Designing a minibinder against a bacterial helix-hairpin-helix domain

A proline stood out at this site, its ring exposed where a glycine-isoleucine-glycine loop turned into a helix. It belonged to the target, a bacterial helix-hairpin-helix DNA-binding motif class 1 domain-containing protein, which was paired with an 88-residue minibinder. All the structures and binding outcomes described here were computed, not measured.

Target sequence: MEKTESPQSLLDLNTASKEELMSINGIGPVLSARIIAGRPYRTVDDLLKVKGIGPKRLREFSPYVVVGKE

Starting binder: SAKRELALLLLIILYYLEKDKFKDMLITAEKFLKLYKKEHGSKNKYFRKAVKNFKAGKYYEKKGIYDEDSYNAYLDIANNIARLVENQ

This is the structural model for those sequences.
Amino acid sequence: MEKTESPQSLLDLNTASKEELMSINGIGPVLSARIIAGRPYRTVDDLLKVKGIGPKRLREFSPYVVVGKE
Amino acid sequence: SAKRELALLLLIILYYLEKDKFKDMLITAEKFLKLYKKEHGSKNKYFRKAVKNFKAGKYYEKKGIYDEDSYNAYLDIANNIARLVENQ
């Protein structure tokens, strides 16, 4: 949990903890669990595969997340 | 106990949300909100947000509206109720 984060504090969709995901406004216990269950992601836009994440929510979350911190 | 019943109602709400059974979800959410209010009052911010989204969900269900905004309302009922259970 205390690993060095990106300079912008972006969360990697494939490795972020449930609690880290929930720090993003609009991601609560339900969506965070679904995001984790839907791993892996190849792009941020792949969040659209998650039930409850449509274009509006994707636009809201995209500034705070990344894929491919490896 | 009320704590256990609230937790069980959440599980049922999540089941109905996952199955897109929004009418049943709303019925179960109403039971949750009435029990929660009786046990804890109405001051918790997640309770107030859950009630707001519950009213929106009832409106959408009554009008037969099933778009991203309506699903977000249902999802936010569940999200806020989950936070109430976590914090009790």
């Amino acid at each position: 949990m205390e690993k060095t984060e990106s300079p912008q504090s972006l969360l990697d969709l494939n490795t972020a903890s449930k609690e880290e995901l929930m720090s993003i406004n609009g991601i609560g216990p339900v969506l965070s669990a679904r995001i984790i269950a839907g791993r892996p992601y190849r792009t941020v836009d792949d969040l659209l595969k998650v039930k409850g994440i449509g274009p509006k929510r994707l636009r809201e979350f995209s500034p705070y997340v990344v894929v491919g911190k490896e | 106990s009320a704590k256990r019943e609230l937790a069980l109602l959440l599980l049922i709400i999540l089941y109905y949300l996952e199955k897109d059974k929004f009418k049943d979800m709303l019925i179960t959410a109403e039971k949750f909100l009435k029990l929660y209010k009786k046990e804890h009052g109405s001051k918790n911010k997640y309770f107030r947000k859950a009630v707001k989204n519950f009213k929106a969900g009832k409106y959408y269900e009554k009008k037969g509206i099933y778009d991203e905004d309506s699903y977000n309302a249902y999802l936010d009922i569940a999200n806020n109720i989950a936070r109430l259970v976590e914090n009790q």

That proline, P29, formed a largely nonpolar patch with the target's G28, V30 and L31. Nearby, a second glycine-rich loop ran through G52 and G54, surrounded by the positive charges of R34, K51, K56 and R57. The binder laid helix 4 across both regions, with E68, D69, Y71, N72 and D76 facing the charged part and L75, N79, A82, R83 and E86 facing the proline patch. Its E18, on helix 1, and D20, in the following loop, made salt bridges to target R34 and K51, respectively. Each mutant was built on the best design so far, which I call the template.

The N72D mutant was examined for binding to the target, and the prediction was parity with the template. On binder helix 4, N72 had hydrogen-bonded to target R57 and rested against it. Aspartate, nearly the same shape but charged, made a salt bridge instead. One polar contact apparently stood in for another, and the change was not kept.

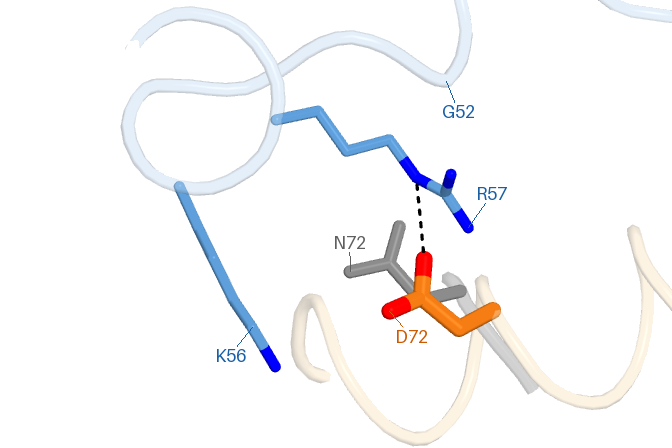
N72D near target G52, K56 and R57, with the old side chain in gray, the new one in orange and target residues in blue. Only one of the repeated predictions is pictured each time, with dashes for its possible hydrogen bonds; the description keeps to bonds found in a majority of the models.

The E18D mutant was predicted to bind about as tightly as the template. Shortening this helix 1 side chain by one carbon cost the salt bridge to target R34 but preserved a backbone hydrogen bond with K51. The bridge therefore seemed dispensable in this setting. The template kept E18.

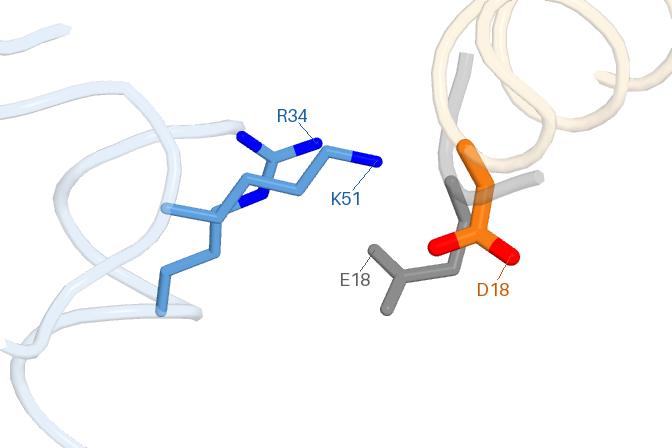
E18D beside target R34 and K51.

A7E and N72Y together yielded a binder expected to grip the target more firmly than the template. Binder position 7, on helix 1, had no lasting target contact before or after. At 72, tyrosine gave up the hydrogen bond to target R57, reached the backbone of G26 with another, and lay against L31 and R57. Binder E68 and D69 replaced D76 as salt-bridge partners of R57, and E68 added a hydrogen bond to the target's G54 backbone. The contacts pointed toward the tyrosine, but this comparison could not separate the two changes. Both were carried forward.

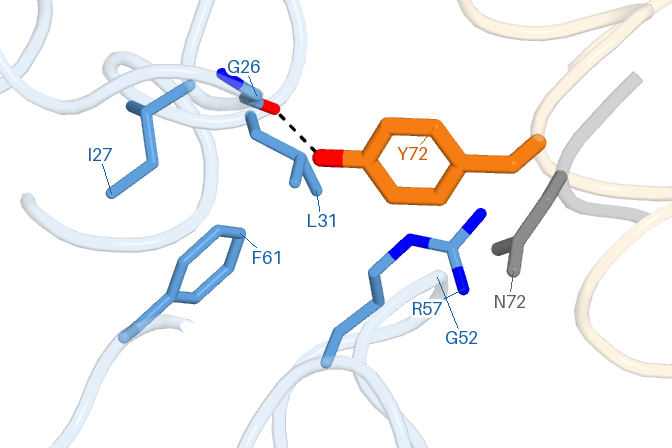
N72Y among target G26, L31, G52 and R57.

For Y72D, the computed result was a loss of binding relative to the new template. The change removed the ring that had spanned target G26, L31 and R57, and the mutant could not be placed reliably on the target. Since E7 was still present, the tyrosine appeared to matter in this template, and it stayed.

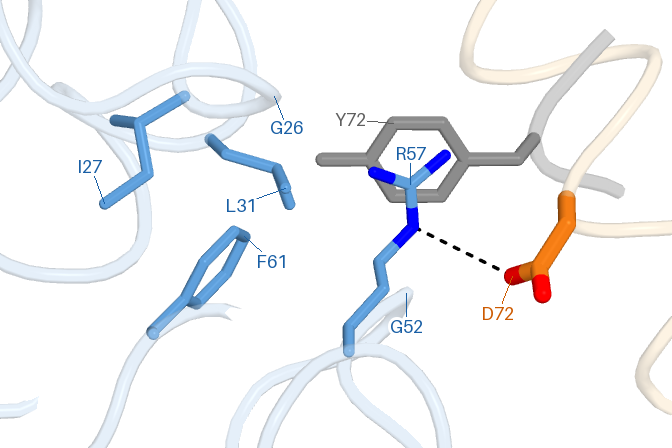
Y72D with target G26, I27, L31 and R57.

The double mutant Y72E and R83W was predicted to bind less tightly than the template. It put a flexible acid in place of the ring beside target R57, and a bulky indole in place of the arginine against P29. No dependable binding arrangement emerged, and neither change could be blamed alone. Both were dropped.

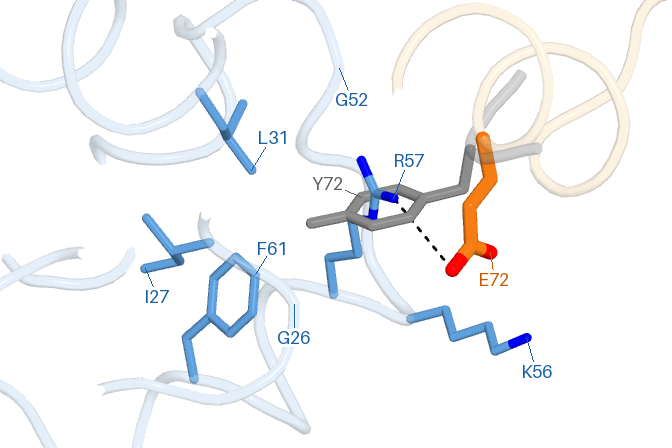
Y72E near target G26, L31, K56 and R57.

E68Q gave a weaker modelled grip than the template's. Binder E68 had hydrogen-bonded to the backbone of target G54, K56 and R57 and formed a salt bridge with R57. The start of a helix, with its exposed backbone NH groups, is a natural seat for a carboxylate. Glutamine kept the size but lost the charge, a likely reason for the decline, although the mutant's placement was uncertain. E68 was retained.

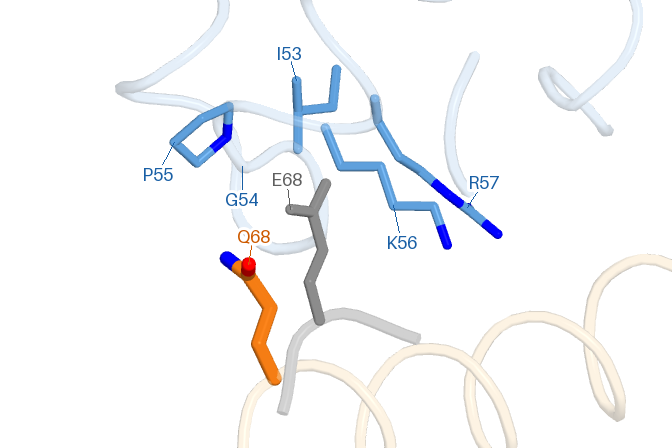
E68Q beside target G54, P55, K56 and R57.

When Y72L was assessed, predicted binding fell below the template's. Leucine offered a hydrophobic surface, but had neither a flat ring to lay against target R57 nor a hydroxyl to offer G26. Hydrophobicity alone was perhaps insufficient, though there was no trustworthy model of the complex to check that against. The change was discarded.

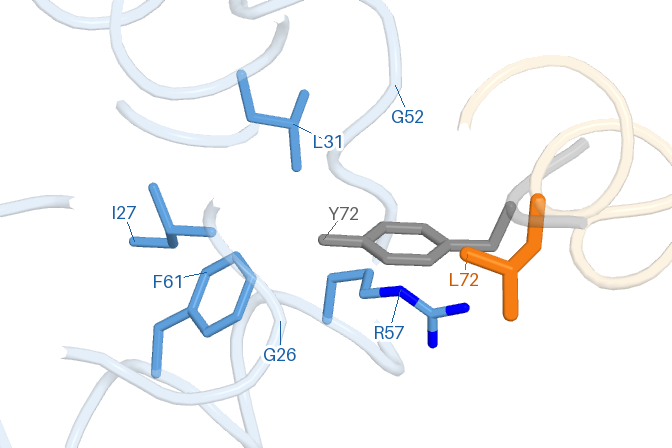
Y72L among target G26, L31, R57 and F61.

The R83L mutant was computed to bind more tightly than the template. Near the end of binder helix 4, both the old and new side chains leaned on target P29, so the contacts did not explain the gain. Plausibly leucine suited the nonpolar proline ring better, or it helped to remove a positive charge facing a basic site. L83 joined the template.

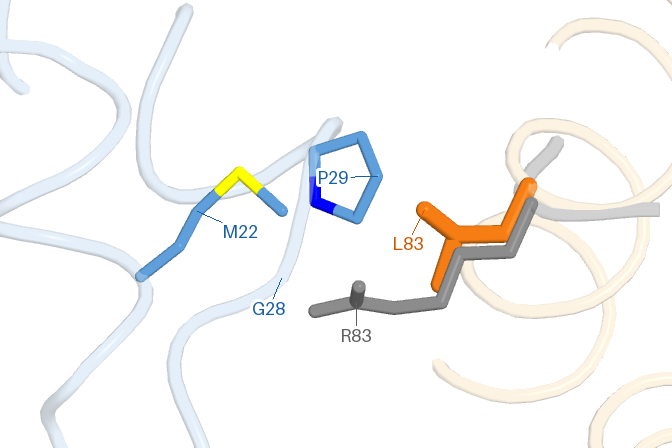
R83L beside target M22, G28 and P29.

N79Q yielded a binder predicted to hold the target far more firmly than the template. On helix 4, N79 had sat against target G28, P29 and V30 and hydrogen-bonded to the V30 backbone. Glutamine kept these contacts and extended the hydrogen bonding to the backbone of G26, G28 and L31, while binder Y72 lost touch with L31. Glycine-rich loops leave their main chain accessible, and the extra carbon probably let the amide reach in as both donor and acceptor. Q79 was carried forward.

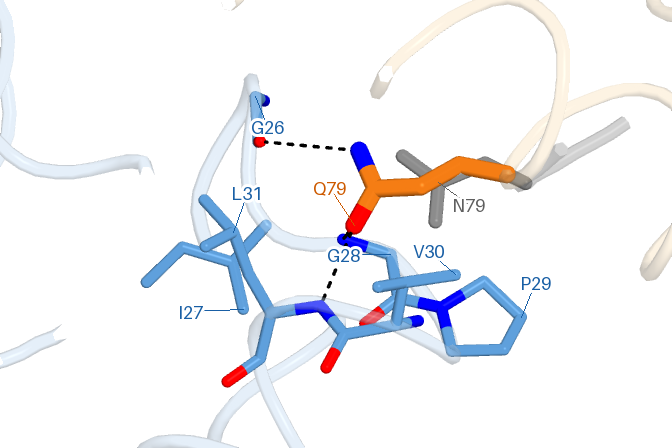
N79Q against the target segment from G26 to L31.

For L14A, the prediction was a large loss of binding relative to the template. L14, on binder helix 1, had only grazed target V30, and alanine made no consistent contact. Yet helix 4 was affected. E68 lost its hydrogen bonds to the target's G54 and R57 backbone and its packing with K56, Y72 picked up G54 and K56, and D76 paired with R57. I suspect the leucine's bulk helped hold the binding surface in position. It was kept.

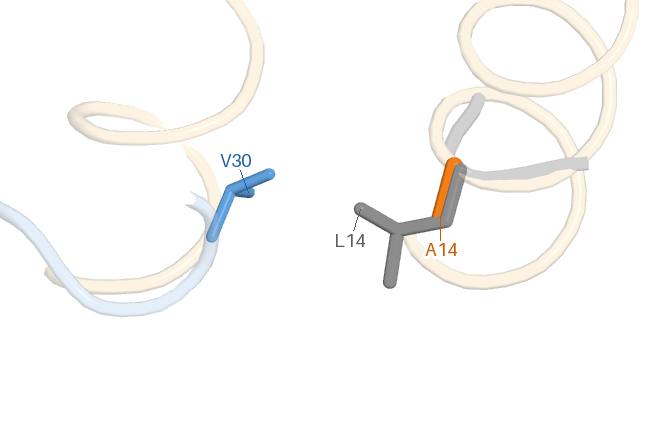
L14A next to target V30.

The Y72N mutant, restoring the original residue, was expected to bind about as tightly as the template. Asparagine lost the link to target G26 and hydrogen-bonded to R57 again. Binder D76 took over the R57 salt bridge from E68 and D69, E68 let go of the G54 backbone, and L75 met target G52. Tyrosine thus offered no clear advantage here, possibly because Q79 now held the G26 loop. With no gain from reverting, Y72 remained.

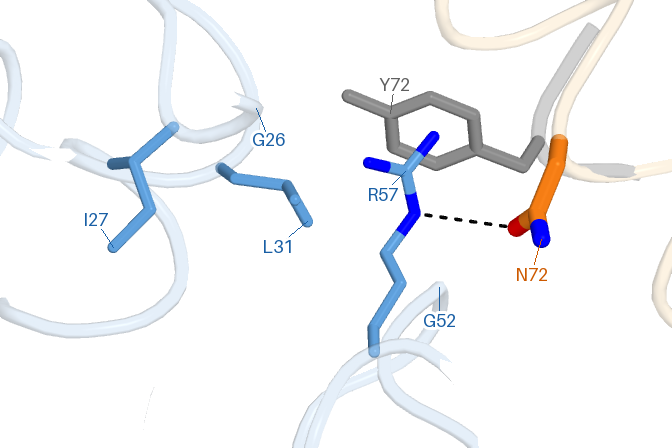
Y72N with target G26, L31, G52 and R57.

Y72D, now made on the template containing Q79 and L83, gave a predicted grip about as firm as that template's. Binder D72 and D76 both formed salt bridges with target R57 and L75 gained contact with G52, while E68 lost part of its hold on G54, K56 and R57. The same change had been harmful earlier, so better anchoring around P29 may have made this position more forgiving. The template was unchanged.

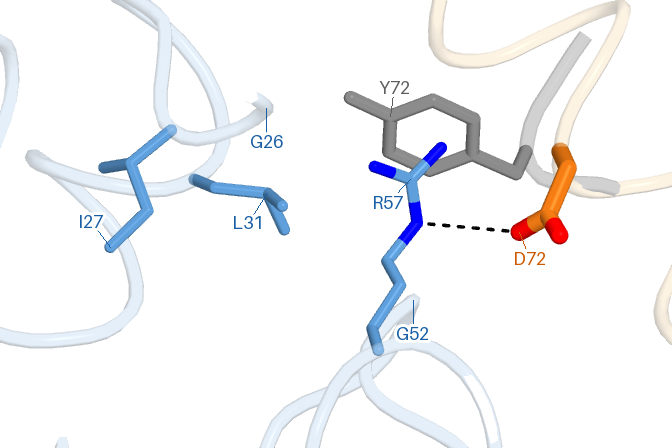
Y72D near target G26, I27, G52 and R57.

With Y72K, modelled binding showed a loss against the template. Lysine still lay along target R57, but it brought like charges together and gave up the G26 hydrogen bond. Binder E68 and D69 also lost their salt bridges to R57. Since this template had tolerated both asparagine and aspartate, repulsion was the likeliest cause, and lysine was not adopted.

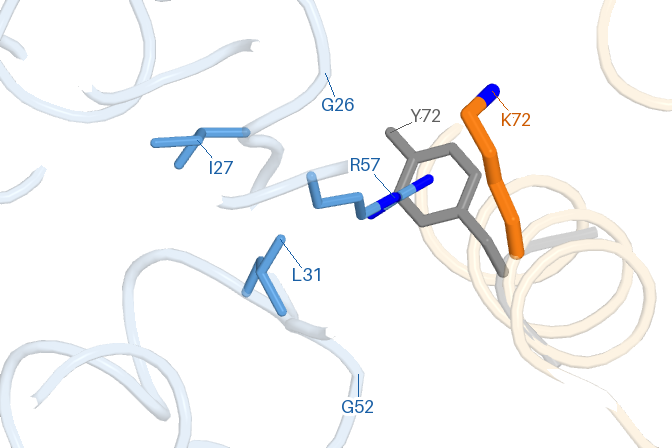
Y72K beside target G26, L31 and R57.

The Y71D mutant was predicted to bind less tightly than the template. On helix 4, Y71 had hydrogen-bonded to target R34 and covered K51 and G52, whereas aspartate merely brushed R57. The salt bridges from binder E68 and D69 to R57 went too, as did the bond from Y72 to G26. Even amid basic residues, a short acid seemingly could not replace the ring's reach and surface. Y71 stayed.

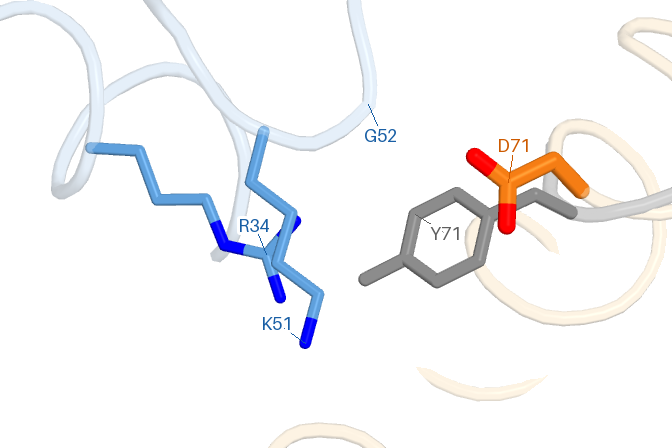
Y71D among target R34, K51 and G52.

E18R produced a far weaker computed grip than the template's. Binder E18 had paired with target R34 and made a backbone hydrogen bond with K51, while arginine managed only a glancing contact with K51. Binder E68 lost its bonds to target G54 and R57, which were taken up by Y72 and D76, respectively. Aspartate had earlier shed the R34 bridge without penalty, so the damage more likely came from placing a positive charge by R34 and K51, or from losing the backbone bond. The change was rejected.

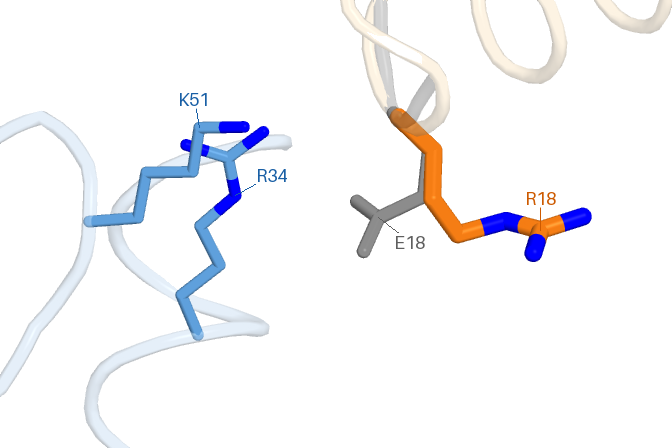
E18R beside target R34 and K51.

Combining E18R with Q79R led to a large predicted loss of binding relative to the template. Besides reversing the charge near target R34, this replaced the amide fitted to the G26 to L31 backbone with a longer, charged group. The complex could not be modelled with confidence. Because E18R was very damaging alone, the effect of Q79R remained unknown, and neither was kept.

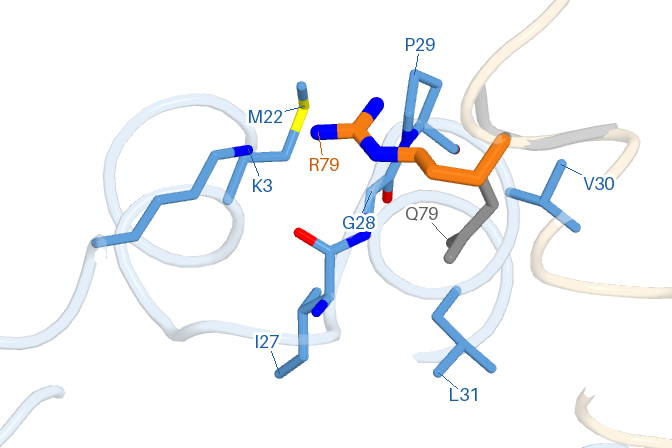
Q79R, with the mutant laid onto the template's pose, near target M22, G28, P29, V30 and L31.

The L14M mutant was modelled as binding about as tightly as the template. Methionine made fuller contact with target V30 than leucine had, without evident benefit. Taken with the alanine result, this suggested that binder position 14 needed hydrophobic bulk more than closer contact with the target. L14 remained.

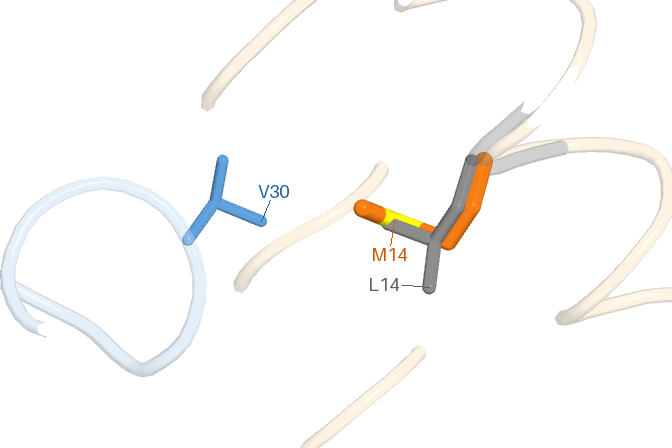
L14M next to target V30.

L83M yielded a binder expected to grip about as firmly as the template. Methionine maintained the contact with target P29 and also reached M22. Either nonpolar side chain apparently covered the proline adequately, with little to gain from extra reach, so the template kept L83.

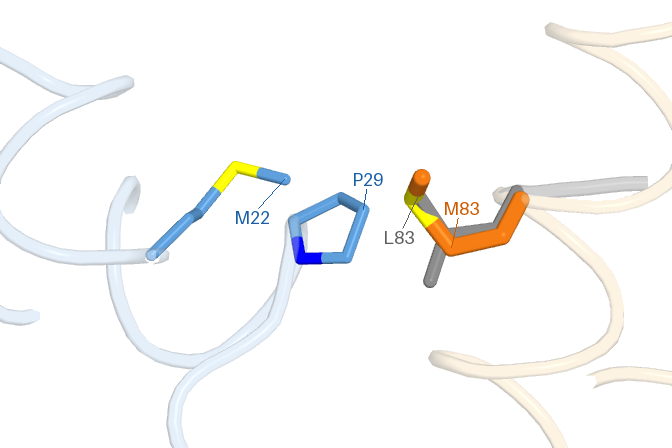
L83M beside target M22 and P29.

For L17R, predicted binding fell far below the template's. On binder helix 1, L17 had made only light contact with target V30, R34 and K51, and the mutant had no reliable placement. Arginine may have been repelled by R34 and K51, or may have disturbed the binder's own packing. It was not carried forward.

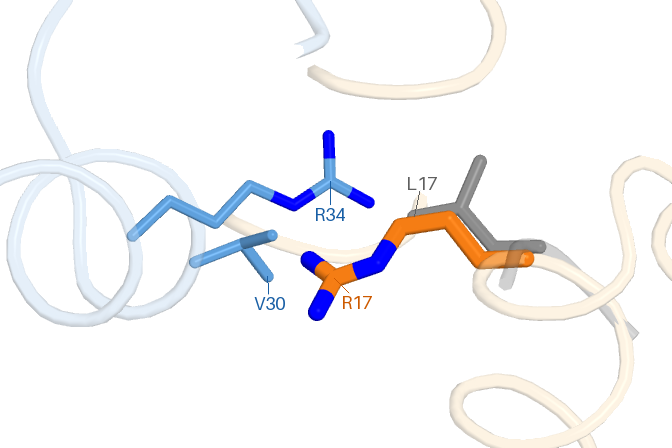
L17R, with the mutant laid onto the template's pose, near target V30 and R34.

The best design overall carried A7E, N72Y, N79Q and R83L. It was predicted to bind far better than the starting binder, and its interface was modelled with confidence.

Final binder: SAKRELELLLLIILYYLEKDKFKDMLITAEKFLKLYKKEHGSKNKYFRKAVKNFKAGKYYEKKGIYDEDSYYAYLDIAQNIALLVENQ

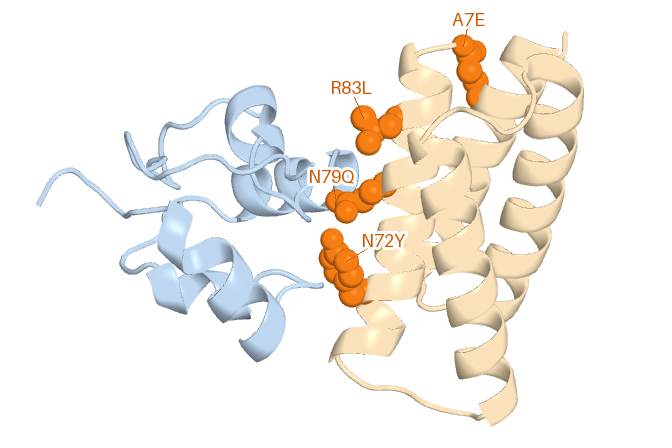
The whole final complex, with the target in pale blue, the binder in pale orange and the side chains that differ from the start as orange spheres.

Taken together, the predictions favored a binder helix that engaged the exposed backbone at both of the target's glycine-rich turns. That meant glutamine at binder position 79 for the G26 to L31 segment, and glutamate, not its neutral amide, at 68 for G54, K56 and R57. They favored leucine or methionine at 83 over target P29, tyrosine at 71 across K51 and G52, and an acid of either length at 18 near R34 and K51. At 72, tyrosine was preferred early, but asparagine and aspartate did about as well once Q79 and L83 were present. Binder D20, D69, L75 and A82 also lined the interface but were never varied.

The predictions disfavored positive charge at binder positions 17, 18 and 72, all close to target arginines, and they disfavored trimming L14 to alanine. Although L14 and L17 hardly met the target, modelled binding fell sharply with L14A and with L17R, which argued for keeping substantial hydrophobic side chains at both.